# Side-chain changes in a minibinder against Campylobacter urease E accessory protein

The starting design was a 70-residue, three-helix minibinder modelled against the urease E accessory protein of Campylobacter, with its second and third helices lying across a target helix. Structures and changes in binding were all computed, and none was measured experimentally.

Target sequence: MILLQNKIKHYDLNKECDFLELSWFDTFKKILRTTTLKGLDVAIKMPDNKGLNHNDCLYDEDFLILVKIKPEKVLKIHIENEYNLALISYQVGNMHLNLFYKDHKLLTLEQNSIIRFLEKFNIKYEKCEEILEPKYMLDMPSFIQVDPNFKLIKE

Starting design: MIDKEEFIAEVRRKAEEIEDPEKKFAFLAGNMARLAKAESEEAAREVLRSLRRTYREKGIDGVMREIFDQ

In silico complex, binder last:
Amino acid sequence: MILLQNKIKHYDLNKECDFLELSWFDTFKKILRTTTLKGLDVAIKMPDNKGLNHNDCLYDEDFLILVKIKPEKVLKIHIENEYNLALISYQVGNMHLNLFYKDHKLLTLEQNSIIRFLEKFNIKYEKCEEILEPKYMLDMPSFIQVDPNFKLIKE
Amino acid sequence: MIDKEEFIAEVRRKAEEIEDPEKKFAFLAGNMARLAKAESEEAAREVLRSLRRTYREKGIDGVMREIFDQ
């Protein structure tokens, strides 16, 4: 079992590679026990809560171990003006759903409640598949919230 | 679990790590409106309207001042 604790910033992609295939939900876990694509037993123990991004390198010896995040069905939402940007951020956060900002678009998991909201406000969006990475997330700290559609996070 | 003052401090700390003004505005507007919703939906909407106006008129630095510096 190999212990993986650090992200390696400078590595040679010409080396032999192995991969950790993760769902995006697993990328935020500080502690995770899993098996690489080639069958290597690993333990992930990260020092912070910043999460694992696609193609992060966690091991660089005779071979590399790279993170591969599985694509998700998402809504890619067009930012047409600053009011829509603010409104979308508020509404998705109020629903306790994750929101991401990448390449001047907002991304969130495909969900009917969001589709209904976007259509009600005539906000343009596309259905697509994307890799969701922690570095693009609009990180919304927990506090006392009132959201009738989702469980409140208590203070 | 964090209280209001800790929430605002955490929002400030995280906002300072965001370089893209558009992303920072989305982050700030969403979180500050969520905070205001604890008082009422009307308060949340007033925050959205005020921060959007400030962003248009004074940019992201104006938004930061409105939220944190008074």
């Amino acid at each position: 079992m190999i212990l993986l604790q650090n992200k390696i910033k400078h590595y040679d992609l010409n080396k032999e590679c192995d991969f950790l295939e993760l769902s995006w939900f697993d990328t935020f876990k500080k502690i995770l026990r899993t098996t690489t694509l080639k069958g290597l037993d690993v333990a992930i123990k990260m020092p912070d809560n910043k999460g694992l991004n696609h193609n992060d390198c966690l091991y660089d010896e005779d071979f590399l171990i790279l993170v591969k995040i599985k694509p998700e069905k998402v809504l890619k939402i067009h930012i047409e003006n600053e009011y829509n940007l603010a409104l979308i951020s508020y509404q998705v956060g109020n629903m306790h759903l994750n929101l991401f900002y990448k390449d001047h678009k907002l991304l969130t998991l495909e969900q009917n409640s969001i589709i209904r909201f976007l259509e009600k406000f005539n906000i343009k969006y596309e259905k697509c598949e994307e890799i969701l990475e922690p570095k693009y997330m609009l990180d919304m700290p927990s506090f006392i919230q009132v959201d009738p559609n989702f469980k409140l996070i208590k203070e | 679990m964090i209280d209001k003052e800790e929430f605002i401090a955490e929002v400030r700390r995280k906002a300072e790590e965001i370089e893209d003004p558009e992303k920072k505005f989305a982050f700030l507007a969403g979180n500050m409106a969520r905070l205001a919703k604890a008082e009422s939906e009307e308060a949340a909407r007033e925050v959205l309207r005020s921060l959007r106006r400030t962003y248009r008129e004074k940019g992201i630095d104006g938004v930061m001042r409105e939220i944190f510096d008074q």

The binder's Phe25, Ala26, Ala29, Ala33 and Leu48 covered a largely nonpolar patch formed by the target's Leu85, Ala86 and Tyr90. Binder Glu22 hydrogen-bonded to target Tyr101 and His104, and binder Arg56 formed a salt bridge with target Glu82. The first helix met a target loop carrying Asp139, Pro141 and Phe143.

## Candidate 1

Ala26Asp, Glu41Leu and Arg52Met together lowered predicted affinity sharply. The model could not place this binder reliably, so its new contacts were unknown. Ala26 had rested against target Leu85, where burying a carboxylate would probably be costly. Leucine also could not replace the hydrogen bond from Glu41 to target Tyr90.

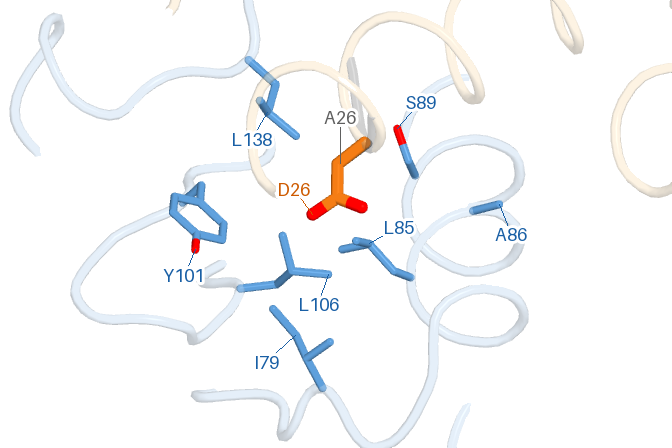
Ala26Asp overlaid on the earlier pose near target Leu85, Ser89 and Leu138, with the old side chain gray, the new one orange and target residues blue. Dashes in these pictures mark polar contacts in a single prediction; the text goes by what most predictions agree on, which may be fewer bonds.

## Candidate 2

With Lys37Ala and Ala43Arg, the design was less likely to bind, by the model. Lys37 had lain against target Tyr90 and Asn94, whereas alanine made no lasting contact. Position 43 stayed off the interface with either residue, making the loss of lysine's long side chain the more plausible cause.

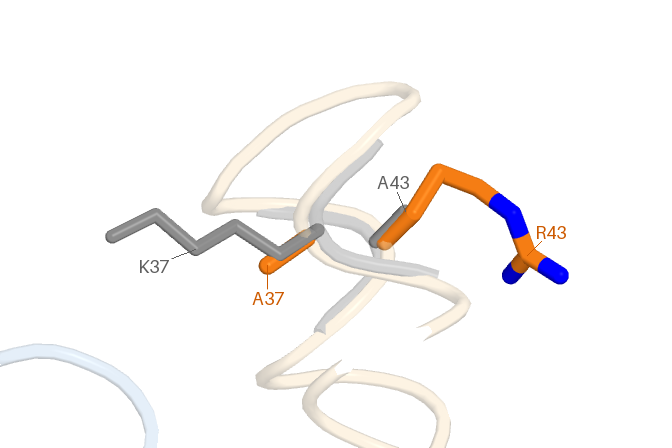
Lys37Ala and Ala43Arg, with the old binder overlaid on the new pose and no target residue close enough to draw.

## Candidate 3

Arg45Leu and Arg52Tyr raised predicted affinity, and both were carried forward. Leu45 grazed target Tyr83, where arginine had made no stable contact. Tyr52 touched the same target residues as Arg52, Glu82 and Tyr83. An aromatic ring may have fitted better beside Tyr83, although neither change was tested alone.

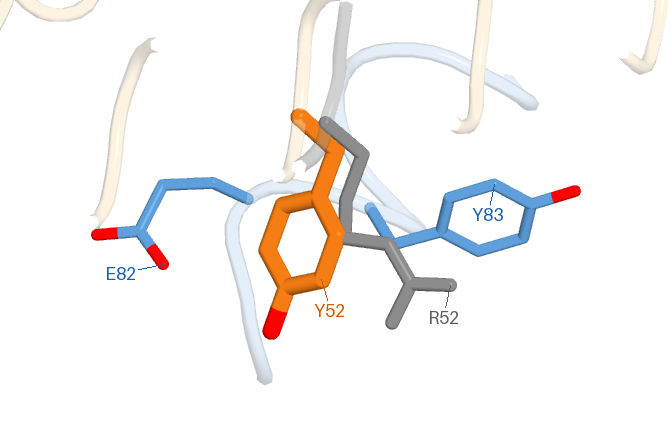
Arg52Tyr beside target Glu82 and Tyr83.

## Candidate 4

Asn31Gln, Leu45Met and Arg56Leu were disfavored by the calculation relative to the best design so far. Gln31 met target Met140 more fully than asparagine had, and position 45 remained peripheral. Leu56 could not keep arginine's salt bridge with target Glu82, a loss that may have outweighed the added packing.

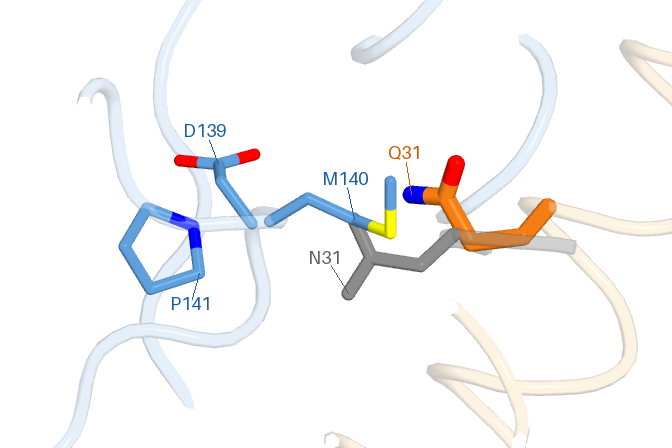
Asn31Gln beside target Asp139, Met140 and Pro141.

## Candidate 5

Computed binding went down steeply with Glu22Val, Lys23Val and Arg34Tyr. The original residues had hydrogen-bonded to the target: Glu22 to Tyr101 and His104, Lys23 to the Lys135 backbone, and Arg34 to the Pro141 backbone. Their replacements offered only packing, and the binder shifted, suggesting that some of these bonds had helped to position it.

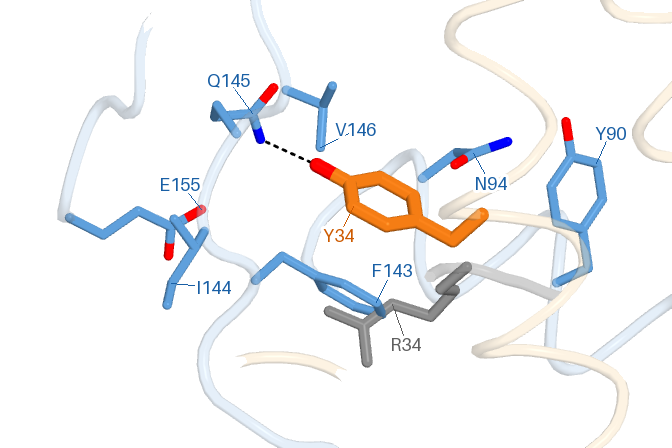
Arg34Tyr with target Tyr90, Asn94 and Phe143.

## Candidate 6

Asn31Phe, Ala33Val and Arg49Ser made binding much less likely, by the model. No dependable binding orientation emerged. Ala33 had sat against target Tyr90, while Asn31 had skimmed the target loop and Arg49 had brushed target Tyr83. Extra bulk at position 31 or 33 may have crowded the interface.

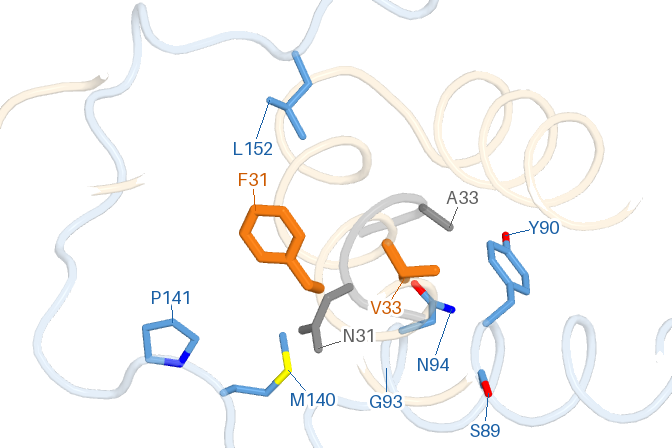
Asn31Phe and Ala33Val near target Tyr90, Met140 and Pro141.

## Candidate 7

Arg34Lys and the reversion Leu45Arg left predicted affinity essentially unchanged, and neither was kept. Lys34 lacked arginine's hydrogen bond to target Pro141 and only grazed Tyr90, Gly93 and Met140, so that bond appeared dispensable. Arg45 made only glancing contacts. Its tolerated return hinted that Tyr52 had mattered more in candidate 3.

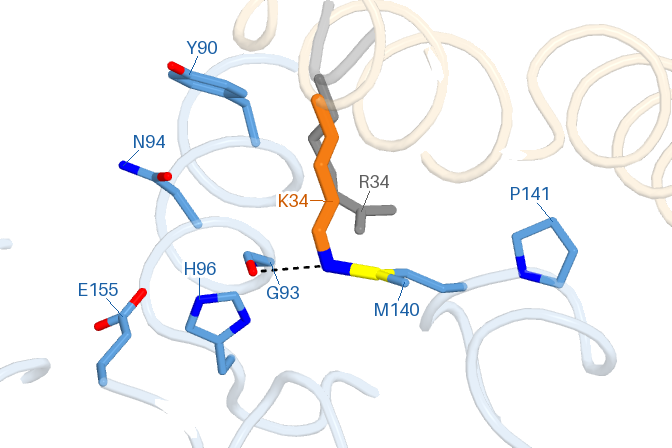
Arg34Lys among target Tyr90, Gly93, Met140 and Pro141.

## Candidate 8

Predicted affinity was far lower after Phe25Met, Ala26Thr and Tyr55Glu. The binder adopted a different pose, without the aromatic contacts of Phe25 with target Glu82 and Ala86 or of Tyr55 with Glu82. Glu55 made no stable contact, perhaps repelled by that acidic residue. Thr26 met target Tyr101 and Leu138, giving up alanine's contact with Leu85.

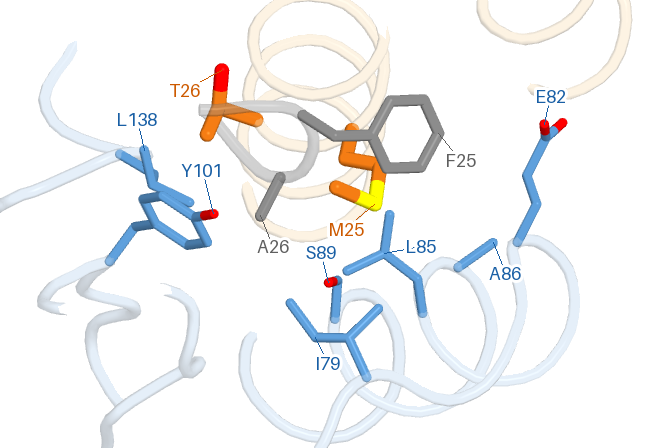
Phe25Met and Ala26Thr near target Glu82, Leu85, Tyr101 and Leu138.

## Candidate 9

Asp20Glu with Ala26Val was strongly disfavored by the calculation. Glu20 added a hydrogen bond to target Tyr101, but Val26 touched only target Leu85, where alanine had also reached Leu138. Binder Ala29 left target Ala86, and the salt bridge from binder Arg56 disappeared. Branched valine may have wedged the helices apart, consistent with the earlier candidates that enlarged position 26.

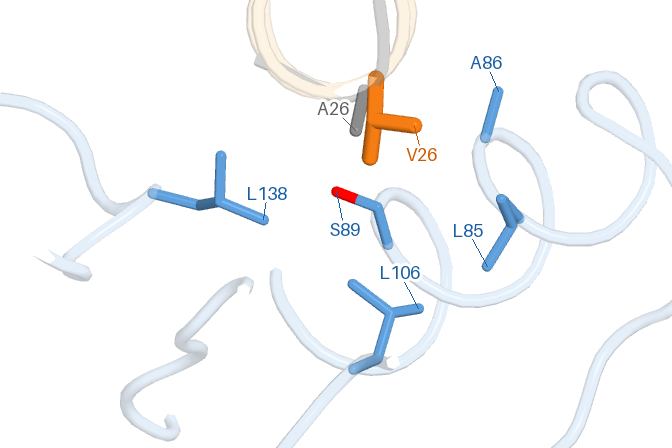
Ala26Val among target Leu85, Ala86, Ser89 and Leu138.

## Candidate 10

Leu35Ala and Leu48Gln caused a large fall in predicted affinity. Position 35 lost target Phe143, and the binder shifted. Leu48 had spanned target Ala86, Leu87 and Tyr90, but glutamine retained only Tyr90. Both changes removed hydrophobic surface from the interface, so either could have contributed.

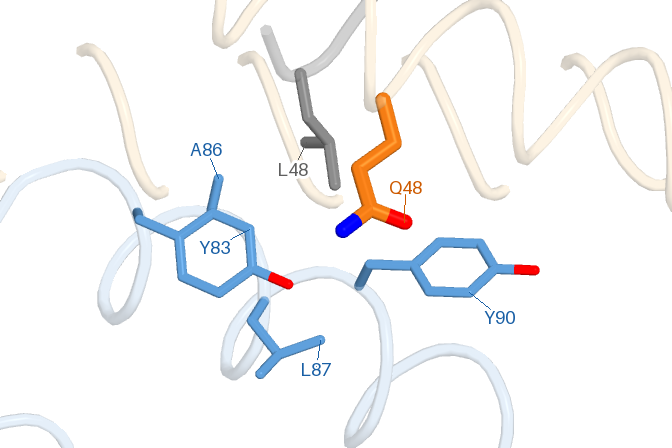
Leu48Gln facing target Tyr83, Ala86, Leu87 and Tyr90.

## Candidate 11

With Phe27Ile, Arg34Leu and Leu35Ile, computed binding went down. In a shifted pose, position 27 moved from target Asp139 to Leu138. Leu34 stayed on the target helix but gave up arginine's contacts with Met140 and Pro141, and Ile35 lost target Phe143. A looser hold on the target loop was one possible explanation.

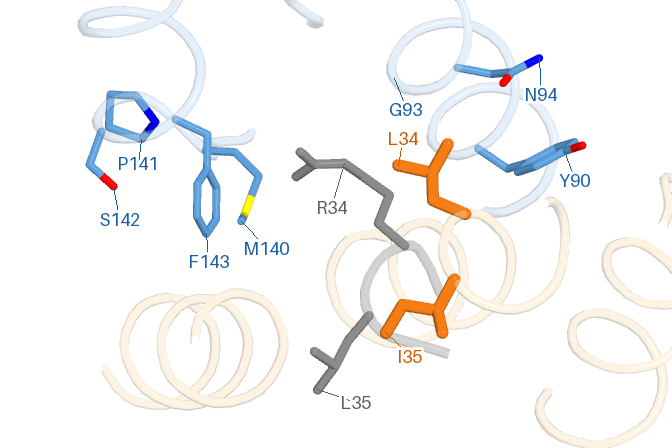
Arg34Leu and Leu35Ile near target Tyr90, Gly93, Met140 and Phe143.

## Candidate 12

Ile2Leu, Phe27Leu and Ala33Gly were favored by the calculation and joined Leu45 and Tyr52 in the best design so far. Ile2 had leaned on target Phe143, whereas Leu2 formed backbone-to-backbone hydrogen bonds with target Ser142 and Ile144. Leu27 reached target Leu138 as well as Asp139, and Gly33 touched target Tyr90 more lightly than alanine had. Closer engagement of the loop may have explained the gain, but no single change could be credited.

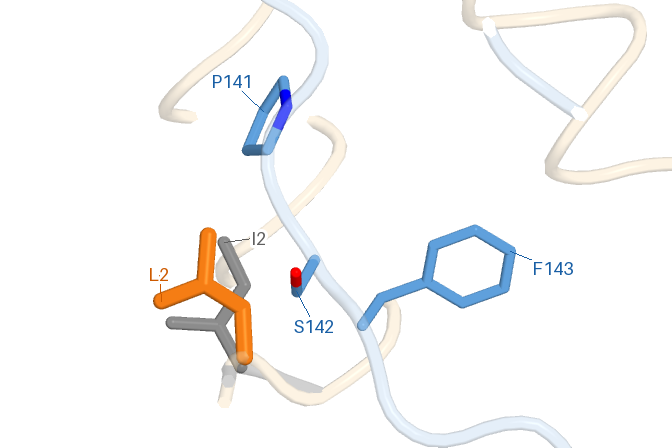
Ile2Leu beside target Pro141, Ser142 and Phe143.

## Candidate 13

Predicted affinity held about level with Phe7Trp and Gly30Ala, which were not retained. Trp7 kept phenylalanine's contacts with target Pro141 and Phe143 and hydrogen-bonded to the Pro141 backbone, while binder Arg34 lost its own bond there. Ala30 met target Ser89 and Met140 more fully than glycine had. Gains and losses may have cancelled.

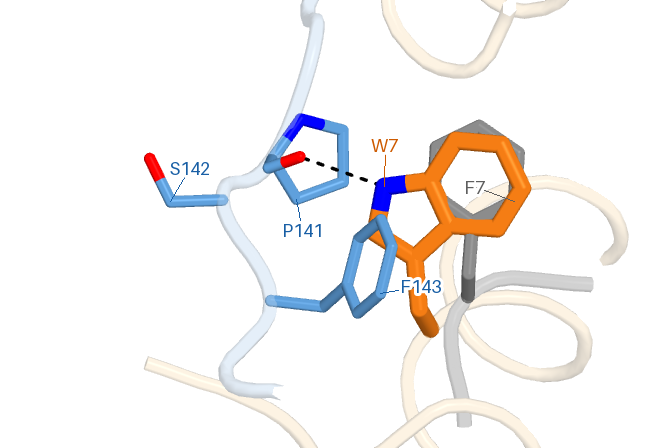
Phe7Trp beside target Pro141, Ser142 and Phe143.

## Candidate 14

Asp20Gln and Tyr52His gave a lower predicted affinity. Gln20 lost aspartate's hydrogen bond to target Tyr101 and only brushed that residue. His52 still met target Glu82 and Tyr83, although its smaller, more polar ring may have covered them less well than tyrosine.

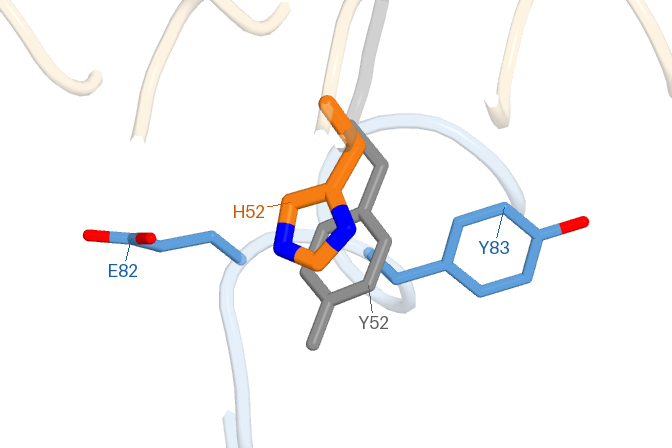
Tyr52His beside target Glu82 and Tyr83.

## Candidate 15

The design carrying Phe7Leu and Leu27Ile was less likely to bind, by the model. Leu7 kept target Phe143 but lost Pro141, and Ile27 kept target Leu138 but lost Asp139. The binder shifted, and its Met1 left the loop. Aromatic rings often stack well on proline, which could explain why tryptophan had preserved that contact and leucine did not.

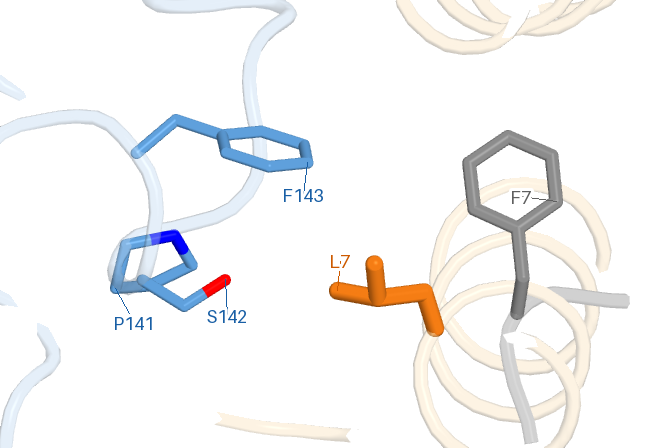
Phe7Leu with target Pro141, Ser142 and Phe143.

## Candidate 16

Leu27Gly, Ala29Ser and Arg56His sent computed binding sharply down. The binder's placement was too uncertain to assign contacts. Glycine removed a side chain that had met target Leu138 and Asp139, and may have destabilized the helix. Serine added polarity where alanine had faced target Ala86, and histidine was unlikely to sustain the salt bridge to target Glu82.

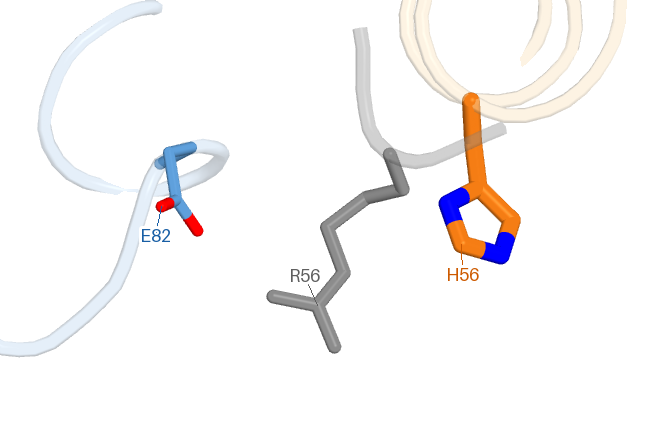
Arg56His overlaid on the earlier pose beside target Glu82.

## Candidate 17

Predicted affinity fell steeply with Glu10Asp, Asp20Glu and Leu48Glu. In a shifted pose, Asp10 lost target Pro141 and Glu48 lost target Ala86, although Glu20 gained a hydrogen bond to target His104. As in candidate 10, a polar residue at position 48 probably suited the nonpolar patch poorly. However, Asp20Glu had also accompanied a large fall in candidate 9.

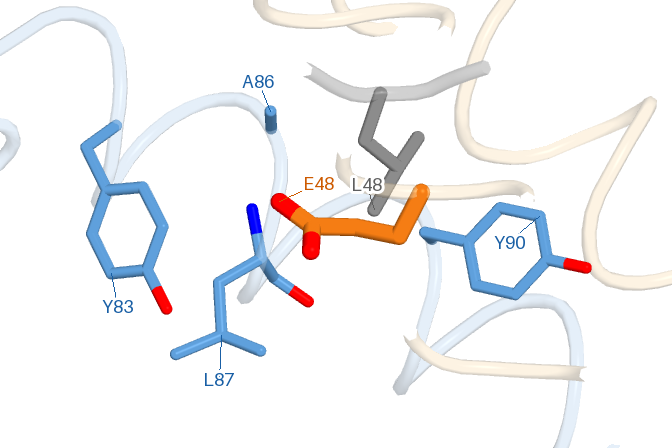
Leu48Glu facing target Tyr83, Ala86, Leu87 and Tyr90.

## Candidate 18

The calculation strongly disfavored Met1Tyr, Arg34Tyr and Glu41Ile. Tyr1 lost methionine's packing along target Ser142 to Ile144, and the backbone bonds of binder Leu2 went too. Tyr34 left the loop for target His96, while Ile41 could not hydrogen-bond to target Tyr90. Release of the loop probably contributed to the decline.

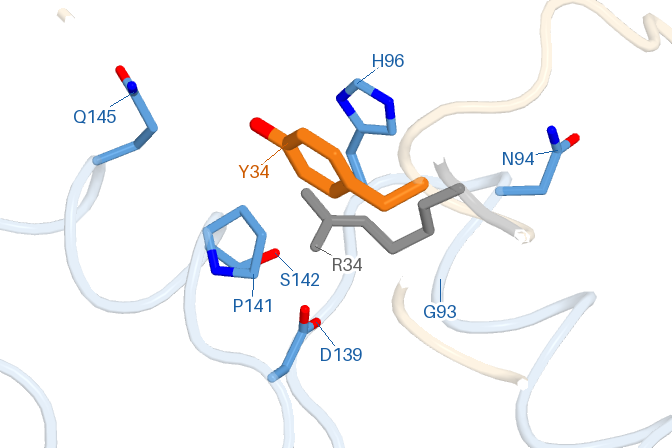
Arg34Tyr near target Gly93, His96 and Pro141.

## Candidate 19

After Asp20Tyr, Phe25His and Tyr52Met, predicted affinity was much lower. The model found no reliable arrangement for the complex, leaving only the old contacts as a guide. Asp20 had hydrogen-bonded to target Tyr101, and the rings of Phe25 and Tyr52 had together covered target Glu82, Tyr83 and Ala86. Disrupting any of these could have mattered.

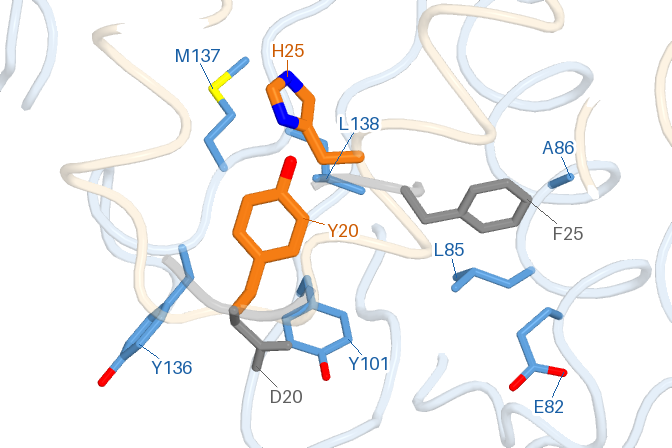
Phe25His and Asp20Tyr overlaid on the earlier pose near target Glu82, Ala86 and Tyr101.

## The best design and what the predictions favor

Candidate 12 was the best overall, with a predicted affinity far above that of the starting design and a confidently modelled interface. It carried Ile2Leu, Phe27Leu, Ala33Gly, Arg45Leu and Arg52Tyr.

Final design: MLDKEEFIAEVRRKAEEIEDPEKKFALLAGNMGRLAKAESEEAALEVLRSLYRTYREKGIDGVMREIFDQ

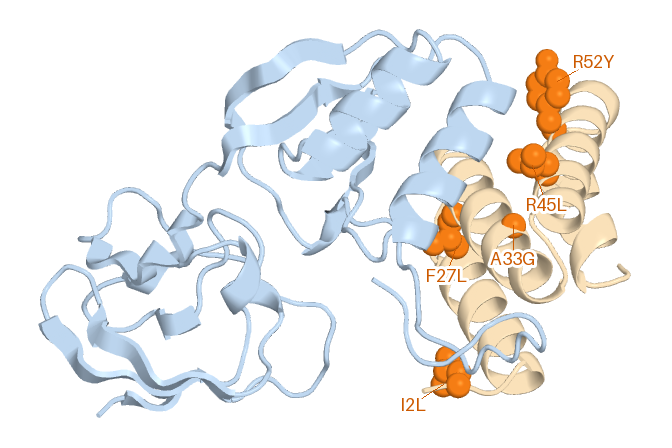
The whole final complex, with the target pale blue, the binder pale orange and side chains that differ from the start as orange spheres.

Because every candidate combined changes, preferences at single positions remain inferences. Against the target helix, the predictions favor small binder residues at positions 26, 29 and 33, a hydrophobic leucine at 48, and aromatic rings at 25, 52 and 55. Around this core, they favor keeping binder Asp20 and Glu22 near target Tyr101, Lys37 and Glu41 against target Tyr90, and Arg56 paired with target Glu82.

Along the target loop from Leu138 to Ile144, they favor an aromatic residue at binder position 7, leucines at 27 and 35, and an N-terminus that packs through Met1 and pairs its backbone through Leu2. Position 34 appears to suit a long, positively charged side chain.

The changes to avoid, by the model, are added bulk at 26 or 33, polar residues at 48, tyrosine or leucine at 34, and removal of the surrounding rings and polar anchors. An added hydrogen bond did not by itself signal higher predicted affinity, particularly when existing packing was lost.